Q: The target is a RidA family protein from Deminuibacter soli: MVYQVENGKITEYWVQTDRLGLEEQLKHNQQAAAVKTGGKAPYTAAVAANGLLYVSGQIGTDAGGNLVNTSFEVEAQQVMQNLGNVLQTHGLAYNNLVNVTIYLTSMQQYAAINEVYSRYFTGAFPARVCIAVQELPKQARVEIAAVAALQAVK

The starting binder is: SRRIRIYISNEAPYNIDEFAEFAEREILELAEELGEDVDIVLIVTIYGGRMDVNIIVNGGSFLFTFTVSSEESLIRRFREAMREVRRKLRAQ

A model of the two together, with the target as the first chain:
């Protein structure tokens, strides 16, 4: 169930239910568990420099490293959650973002990513680019890299 | 002014109508507690035996991940999340 209320009025409302997503997730978890092995990735989740936090590209993996991809909306929300978790560990929130790069595997998802992405902002949006690429890690459909200001942005 | 946005994405095989009504009441009550000039976004993802909760209050984000197995567990875990959000907001 999804809805929006502004000044005491509901302005947007919908619900999404997908039973097939559960069955696909169970198959994915079995495959991801078999592939997940320890190895040090050659990048840092976030690096602070010159008053900015540079956040590595996030894909829609859960805590176990399994891609959450039963629908584009759920995958995109997982990406935004992962971005939010990185920001939170540095005492920041989405409104600290100043630059965002969105990679899609199809521009057919442009309206869908905009809809999900916009949910996370209560003020001004950061500067942004959104482009399509041939492929992303783990067959992800969306990846987001970002830069945040370490000071509050108005 | 108040702006309240609620997004609940359910991919679990069970009904969530009672949970959705509960979550709405909890967010509207939080908005009343905070007074005027509040912007709250609730984003809930129910997937693979998990519930991810992101509560954004005037740009400050509170993130939770729970193991869930039923509508009753959704409600129980969401109540825990709201309790923690209120605790943290009072500490400010």
């Amino acid at each position: 169930m999804v809805y929006q209320v502004e000044n005491g009025k509901i302005t947007e409302y919908w619900v999404q239910t997908d039973r097939l997503g559960l069955e696909e997730q169970l198959k994915h978890n079995q495959q991801a568990a078999a592939v997940k092995t320890g190895g040090k990735a050659p990048y840092t989740a976030a690096v602070a420099a010159n008053g900015l936090l540079y956040v590595s590209g996030q894909i829609g993996t859960d805590a176990g490293g399994n891609l959450v991809n039963t629908s584009f909306e759920v995958e995109a929300q997982q990406v935004m959650q992962n971005l939010g978790n990185v920001l939170q560990t540095h005492g920041l929130a989405y409104n600290n973002l100043v630059n965002v790069t969105i990679y899609l595997t199809s521009m057919q998802q442009y309206a869908a990513i905009n809809e999900v992405y916009s949910r996370y902002f209560t003020g001004a949006f950061p500067a942004r680019v959104c482009i399509a690429v041939q492929e992303l890690p783990k067959q992800a459909r969306v990846e987001i890299a970002a830069v945040a200001a370490l000071q509050a942005v108005k | 002014s108040r702006r309240i946005r609620i997004y609940i994405s359910n991919e679990a095989p069970y009904n969530i109508d009672e949970f959705a009504e509960f979550a709405e009441r909890e967010i509207l009550e939080l908005a009343e507690e905070l007074g005027e000039d509040v912007d709250i976004v609730l984003i809930v993802t129910i997937y693979g035996g998990r519930m991810d909760v992101n509560i954004i209050v005037n740009g400050g984000s509170f993130l939770f991940t729970f193991t869930v197995s039923s509508e009753e567990s959704l409600i129980r875990r969401f109540r825990e999340a709201m309790r923690e959000v209120r605790r943290k907001l009072r500490a400010q």

A: All structures and effects on binding here come from a model's predictions, with nothing measured in the lab.

Q: The first variant combines R5->Q, I8->V and E24->L. Binder R5 meets target Q4 and hydrogen-bonds to the backbone of target F121, I8 rests on target M1, and E24 grazes target Y3. What happens?

A: Predicted binding is greatly reduced, and the model cannot place the binder reliably. Losing arginine's reach to F121 may contribute, but the swaps cannot be judged separately.

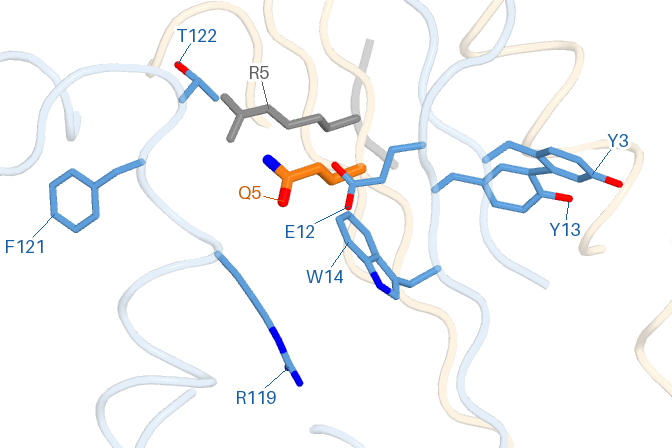
R5->Q near target Y3, R119 and F121, with the old side chain gray, the new one orange and target residues blue. In every panel, a dashed line is a polar contact in that particular model; the text counts only contacts that most of the models share.

Q: What about R3->I, Y7->M and R50->Y? Binder R3 lies against target E6, Y7 against target V2 and R119, and R50 forms a salt bridge with target D62.

A: The calculation disfavors this variant and finds no dependable arrangement. Tyrosine cannot replace the positive charge facing D62, though either other swap could matter as much.

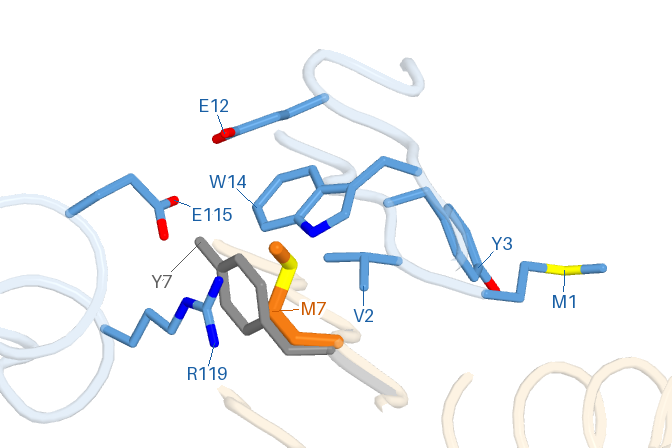
Y7->M, overlaid on the earlier pose, near target V2 and R119.

Q: Now take R5->F, Y7->D and L63->M. Binder R5 and Y7 have the contacts just described, and L63 sits against target Q81, G84 and Q88.

A: The predicted effect is strongly negative, with the binding geometry left uncertain. Phenylalanine lacks arginine's hydrogen-bond donors and aspartate lacks tyrosine's broad face, so there are several possible causes.

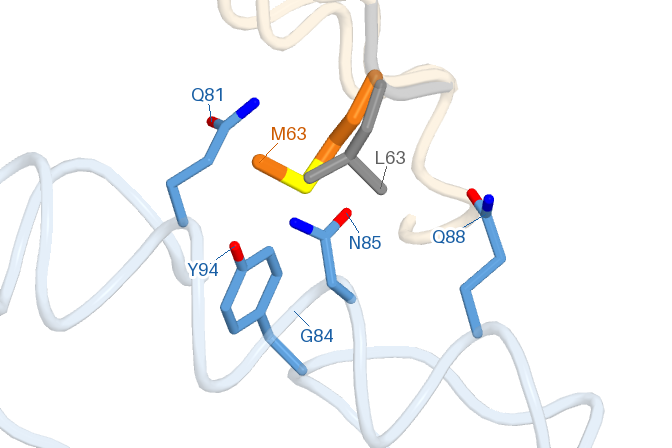
L63->M, overlaid on the earlier pose, near target Q81, G84 and Q88.

Q: How does R5->H fare alone, at the binder position that touches target Q4 and F121?

A: It is a poorer predicted binder. The binder moves, and H5 makes a backbone hydrogen bond with target V5 while touching and hydrogen-bonding to target E6. Binder R3 loses target E6, Y7 loses target V2, and G59 loses its backbone bond to target T122. Histidine is probably too short to stand in for arginine.

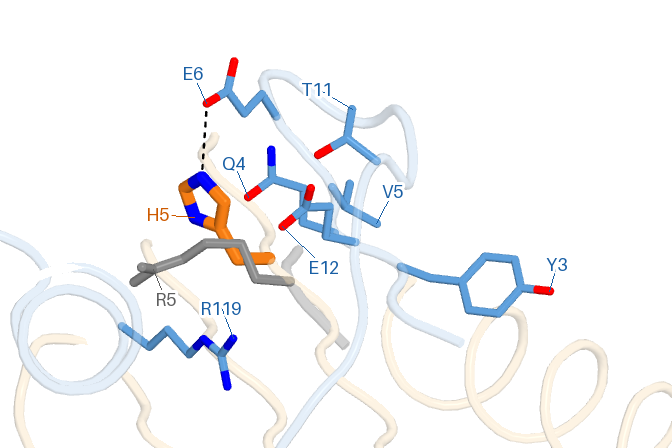
R5->H near target Q4, V5 and E6.

Q: And A20->V, G60->E and Q92->R? Binder A20 only brushes target M1, G60 brushes target A93, and Q92 has no lasting partner.

A: Predicted binding is essentially unchanged. The binder settles differently, but E60 still only skims A93, and V20 and R92 hold no contact, which may explain the tolerance. The starting design remains the baseline.

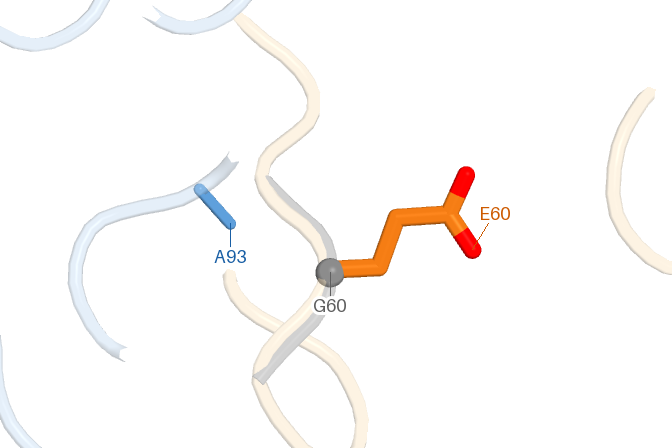
G60->E near target A93, with the old binder overlaid on the new pose.

Q: Suppose E24->R, R50->Q and L63->E come together. Binder E24 is at the fringe by target Y3, R50 pairs with target D62, and L63 covers target Q81, G84 and Q88.

A: By the model, this variant is much less likely to bind, and its placement is unresolved. Neutralizing a salt-bridge partner and putting a charge where leucine lay against a helix are both plausible costs.

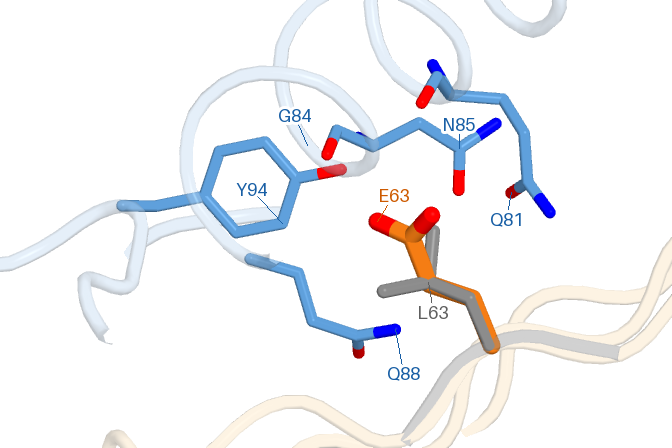
L63->E, overlaid on the earlier pose, near target Q81, G84 and Q88.

Q: What does D52->N do? Binder D52 has only glancing contact with target Q78 and Q81.

A: Predicted binding is improved, and this becomes the baseline. N52 hydrogen-bonds to Q78 and rests against Q81, while the binder adjusts and its R3 leaves target E6. Asparagine is about the size of aspartate but is neutral and can donate hydrogen bonds as well as accept them, which likely suits these glutamines.

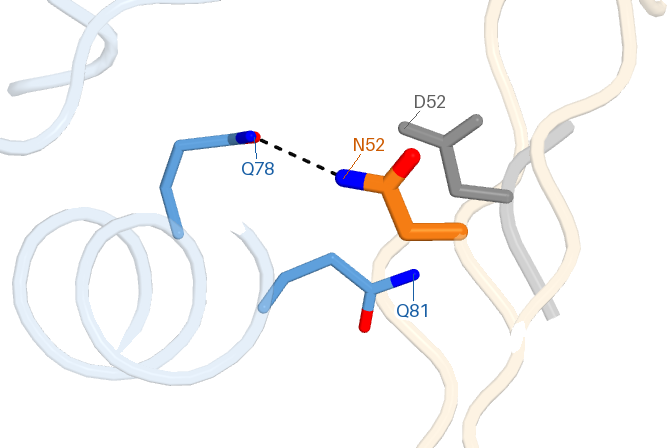
D52->N near target Q78 and Q81.

Q: With N52 in place, consider E11->Y, A12->V and R50->N. Binder E11 hydrogen-bonds to target T70 and touches V74, A12 has no regular partner, and R50 bridges to target D62.

A: This variant is heavily disfavored by the calculation, which yields no trustworthy complex. Both charged side chains had polar partners, and losing either could be responsible, as could the added bulk in the binder's loop.

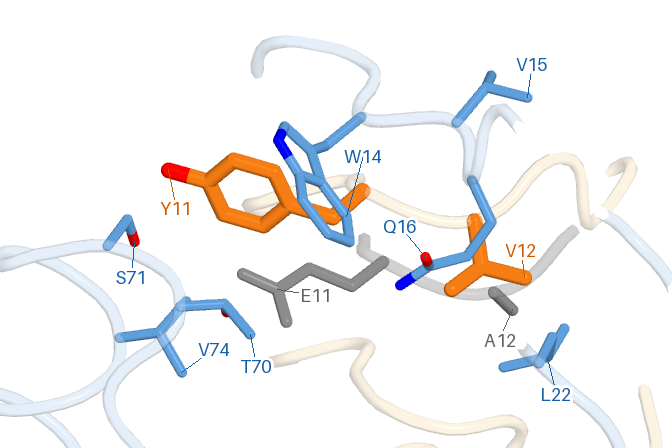
E11->Y and A12->V, overlaid on the earlier pose, near target T70, S71 and V74.

Q: How about I43->E, N58->E and F62->K? Binder I43 nestles against target Q77, R119 and Y120. N58 lightly touches target N95 and T122, and F62 skims target Q88.

A: It is a far poorer predicted binder, with no reliable docking. Glutamate at 43 might seem a partner for R119, but it also puts charge against Y120, where a nonpolar side chain sat. That is one possible cause among the swaps.

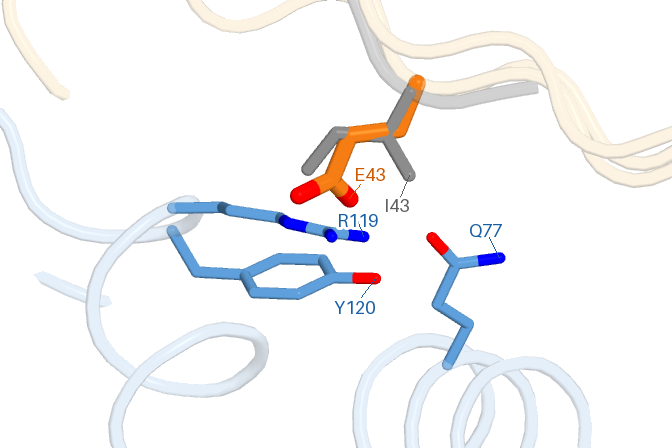
I43->E, overlaid on the earlier pose, near target Q77, R119 and Y120.

Q: Next come S9->K, L28->R and N54->T. Binder S9 hydrogen-bonds to target Q77, N54 does so to target Y94, and L28 makes no consistent contact.

A: The predicted effect is positive, and all three swaps join N52 in the baseline. K9 lies along target E73 and V74 and forms a salt bridge with E73, T54 leans on target Y120, and R28 stays clear of the interface. As the binder repositions, its L63 gains target N85 and its G59 loses the bond to target T122. Lysine's long chain and charged tip seem well matched to that patch, and threonine's methyl to the tyrosine ring, but no single swap can be credited.

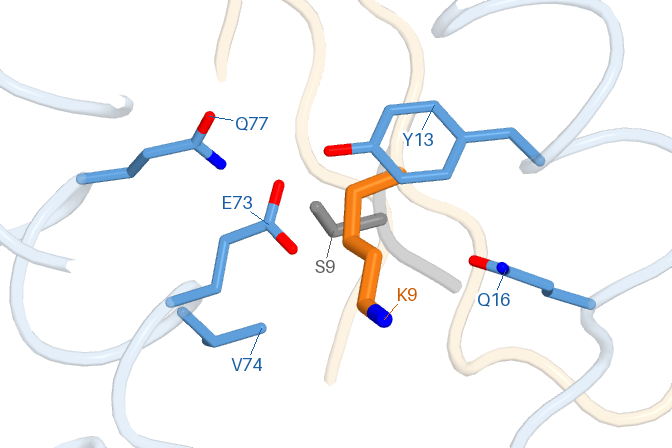
S9->K near target E73, V74 and Q77.

Q: What follows from Y47->Q? The binder's tyrosine spreads over target V68, T70 and V74.

A: Predicted binding stays about level, so the baseline keeps Y47. Q47 only grazes those residues, but the binder shifts and its T65 gains a hydrogen bond to target Q81. That may offset the lost packing.

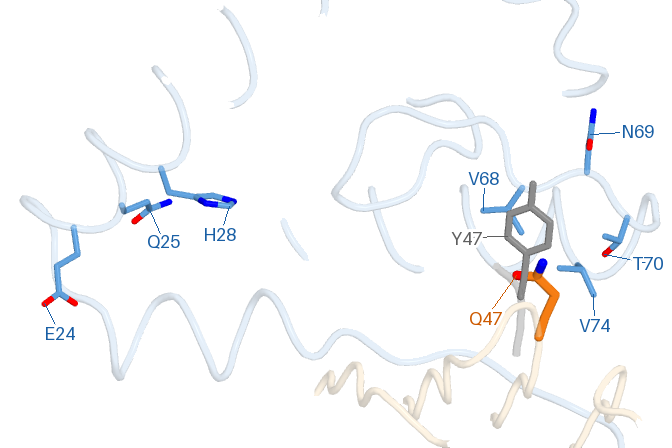
Y47->Q near target V68, T70 and V74.

Q: And R5->V? In the baseline, binder R5 hydrogen-bonds to the backbone of target F121.

A: The model rates it less likely to bind. V5 keeps no hold on the target. In the altered arrangement, binder I6 and E24 reach target Y3 and G59 bonds to target N95, but R3 loses its bond to the target's T122 backbone and L63 loses target N85. Together with the histidine result, this suggests position 5 benefits from a long hydrogen-bond donor.

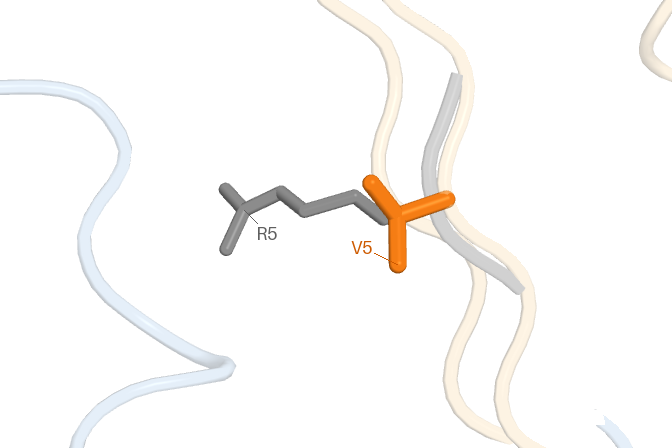
R5->V, with the old binder overlaid on the new pose and no target residue close enough to draw.

Q: What about D17->S, where the binder's helical aspartate has no persistent target contact?

A: The predicted effect is roughly neutral, and the swap is not kept. S17 also stays off the target, which probably explains the indifference, although the binder moves and its L63 slips from target N85.

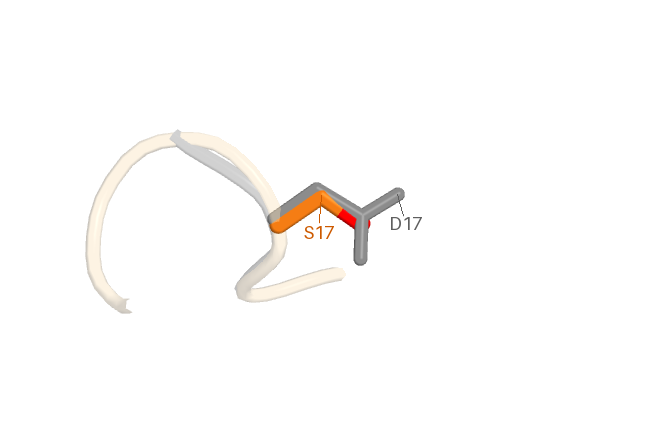
D17->S, with the old binder overlaid on the new pose and no target residue close enough to draw.

Q: How does A20->F do? In the baseline, this alanine on the binder's helix has no stable target partner.

A: Predicted binding is reduced. F20 reaches target Y3 and I10, and the binder resettles, with R5 bonding to the target's R119 backbone and L63 meeting target A93 and Y94. Meanwhile binder R3, S61 and L63 lose target T122, Y94 and N85, respectively. Valine was tolerated here in a combined variant, so the larger ring may gain its contacts by displacing better ones.

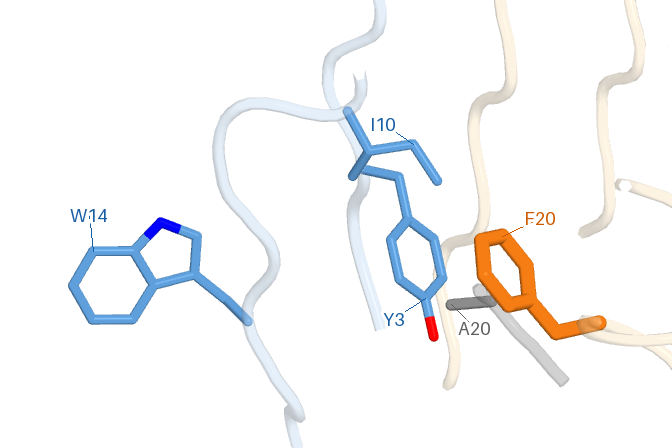
A20->F near target Y3 and I10.

Q: What happens with E11->L? Binder E11 now hydrogen-bonds to target T70 and S71 and lies against V74.

A: Predicted binding is sharply reduced, and no convincing placement emerges. Leucine could in principle cover V74, but its side chain cannot accept hydrogen bonds from the threonine and serine. Those bonds likely anchor the binder's loop, which also fits the earlier variant with tyrosine here.

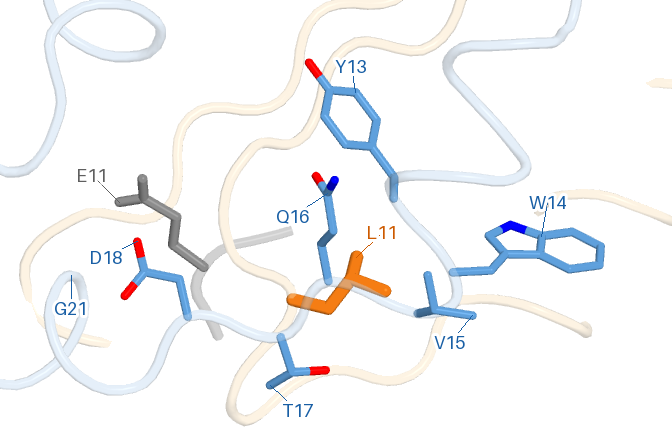
E11->L, overlaid on the earlier pose, near target W14, Q16 and T17.

Q: And D39->Y, where the binder's aspartate rests against target T122?

A: The calculation strongly disfavors it. Y39 still touches T122, but the binder moves. Its V53 and G59 gain backbone bonds to target Q81 and N95, and L63 meets target A93, while R3, S61 and L63 lose target T122, Y94 and N85. The ring may crowd this edge, though the contacts do not explain so large a drop.

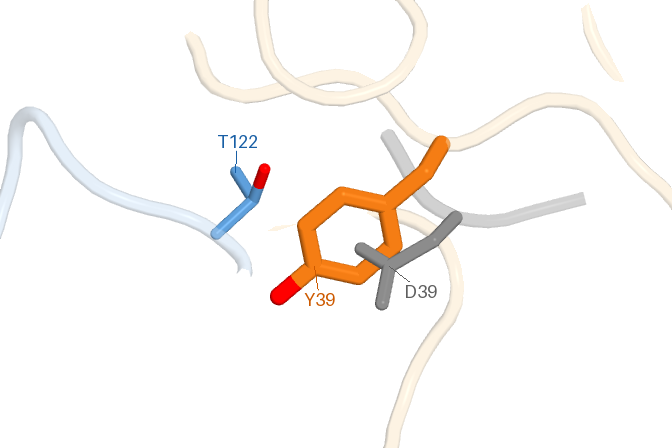
D39->Y near target T122, with the old binder overlaid on the new pose.

Q: Which design comes out best overall?

A: The baseline carrying S9->K, L28->R, D52->N and N54->T is a far better predicted binder than the start, with a confidently modelled interface. Its sequence is: SRRIRIYIKNEAPYNIDEFAEFAEREIRELAEELGEDVDIVLIVTIYGGRMNVTIIVNGGSFLFTFTVSSEESLIRRFREAMREVRRKLRAQ

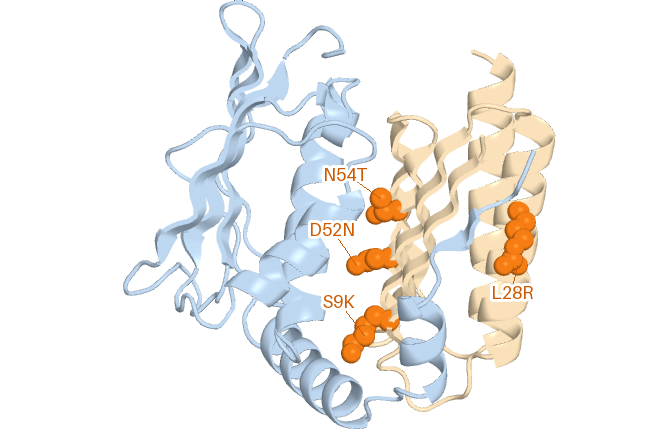
The final complex, with the target pale blue, the binder pale orange and side chains that differ from the start as orange spheres.

Q: What does this target want from a binder?

A: The predictions favor a sheet laid across the target's helices at 73 to 88 and 115 to 120, with polar anchors around it. Single swaps support a glutamate at binder 11 for target T70 and S71, an arginine at 5 for the target's F121 backbone, and a neutral amide at 52 for target Q78 and Q81.

With evidence only from combined swaps, they favor positive charges at binder 9 and 50, facing target E73 and D62. The same caution applies to nonpolar contact from binder Y7, I43 and T54 over target R119 and Y120, and from L63 along target G84, N85 and Q88. Binder R3, T45, I56, S61 and F64 also contribute contacts, but none is tested alone.

Binder position 47 tolerates glutamine, and 17 tolerates serine. The predictions argue against shortening R5, making position 11 hydrophobic, or placing large rings at 20 or 39, where new contacts come at the expense of existing ones.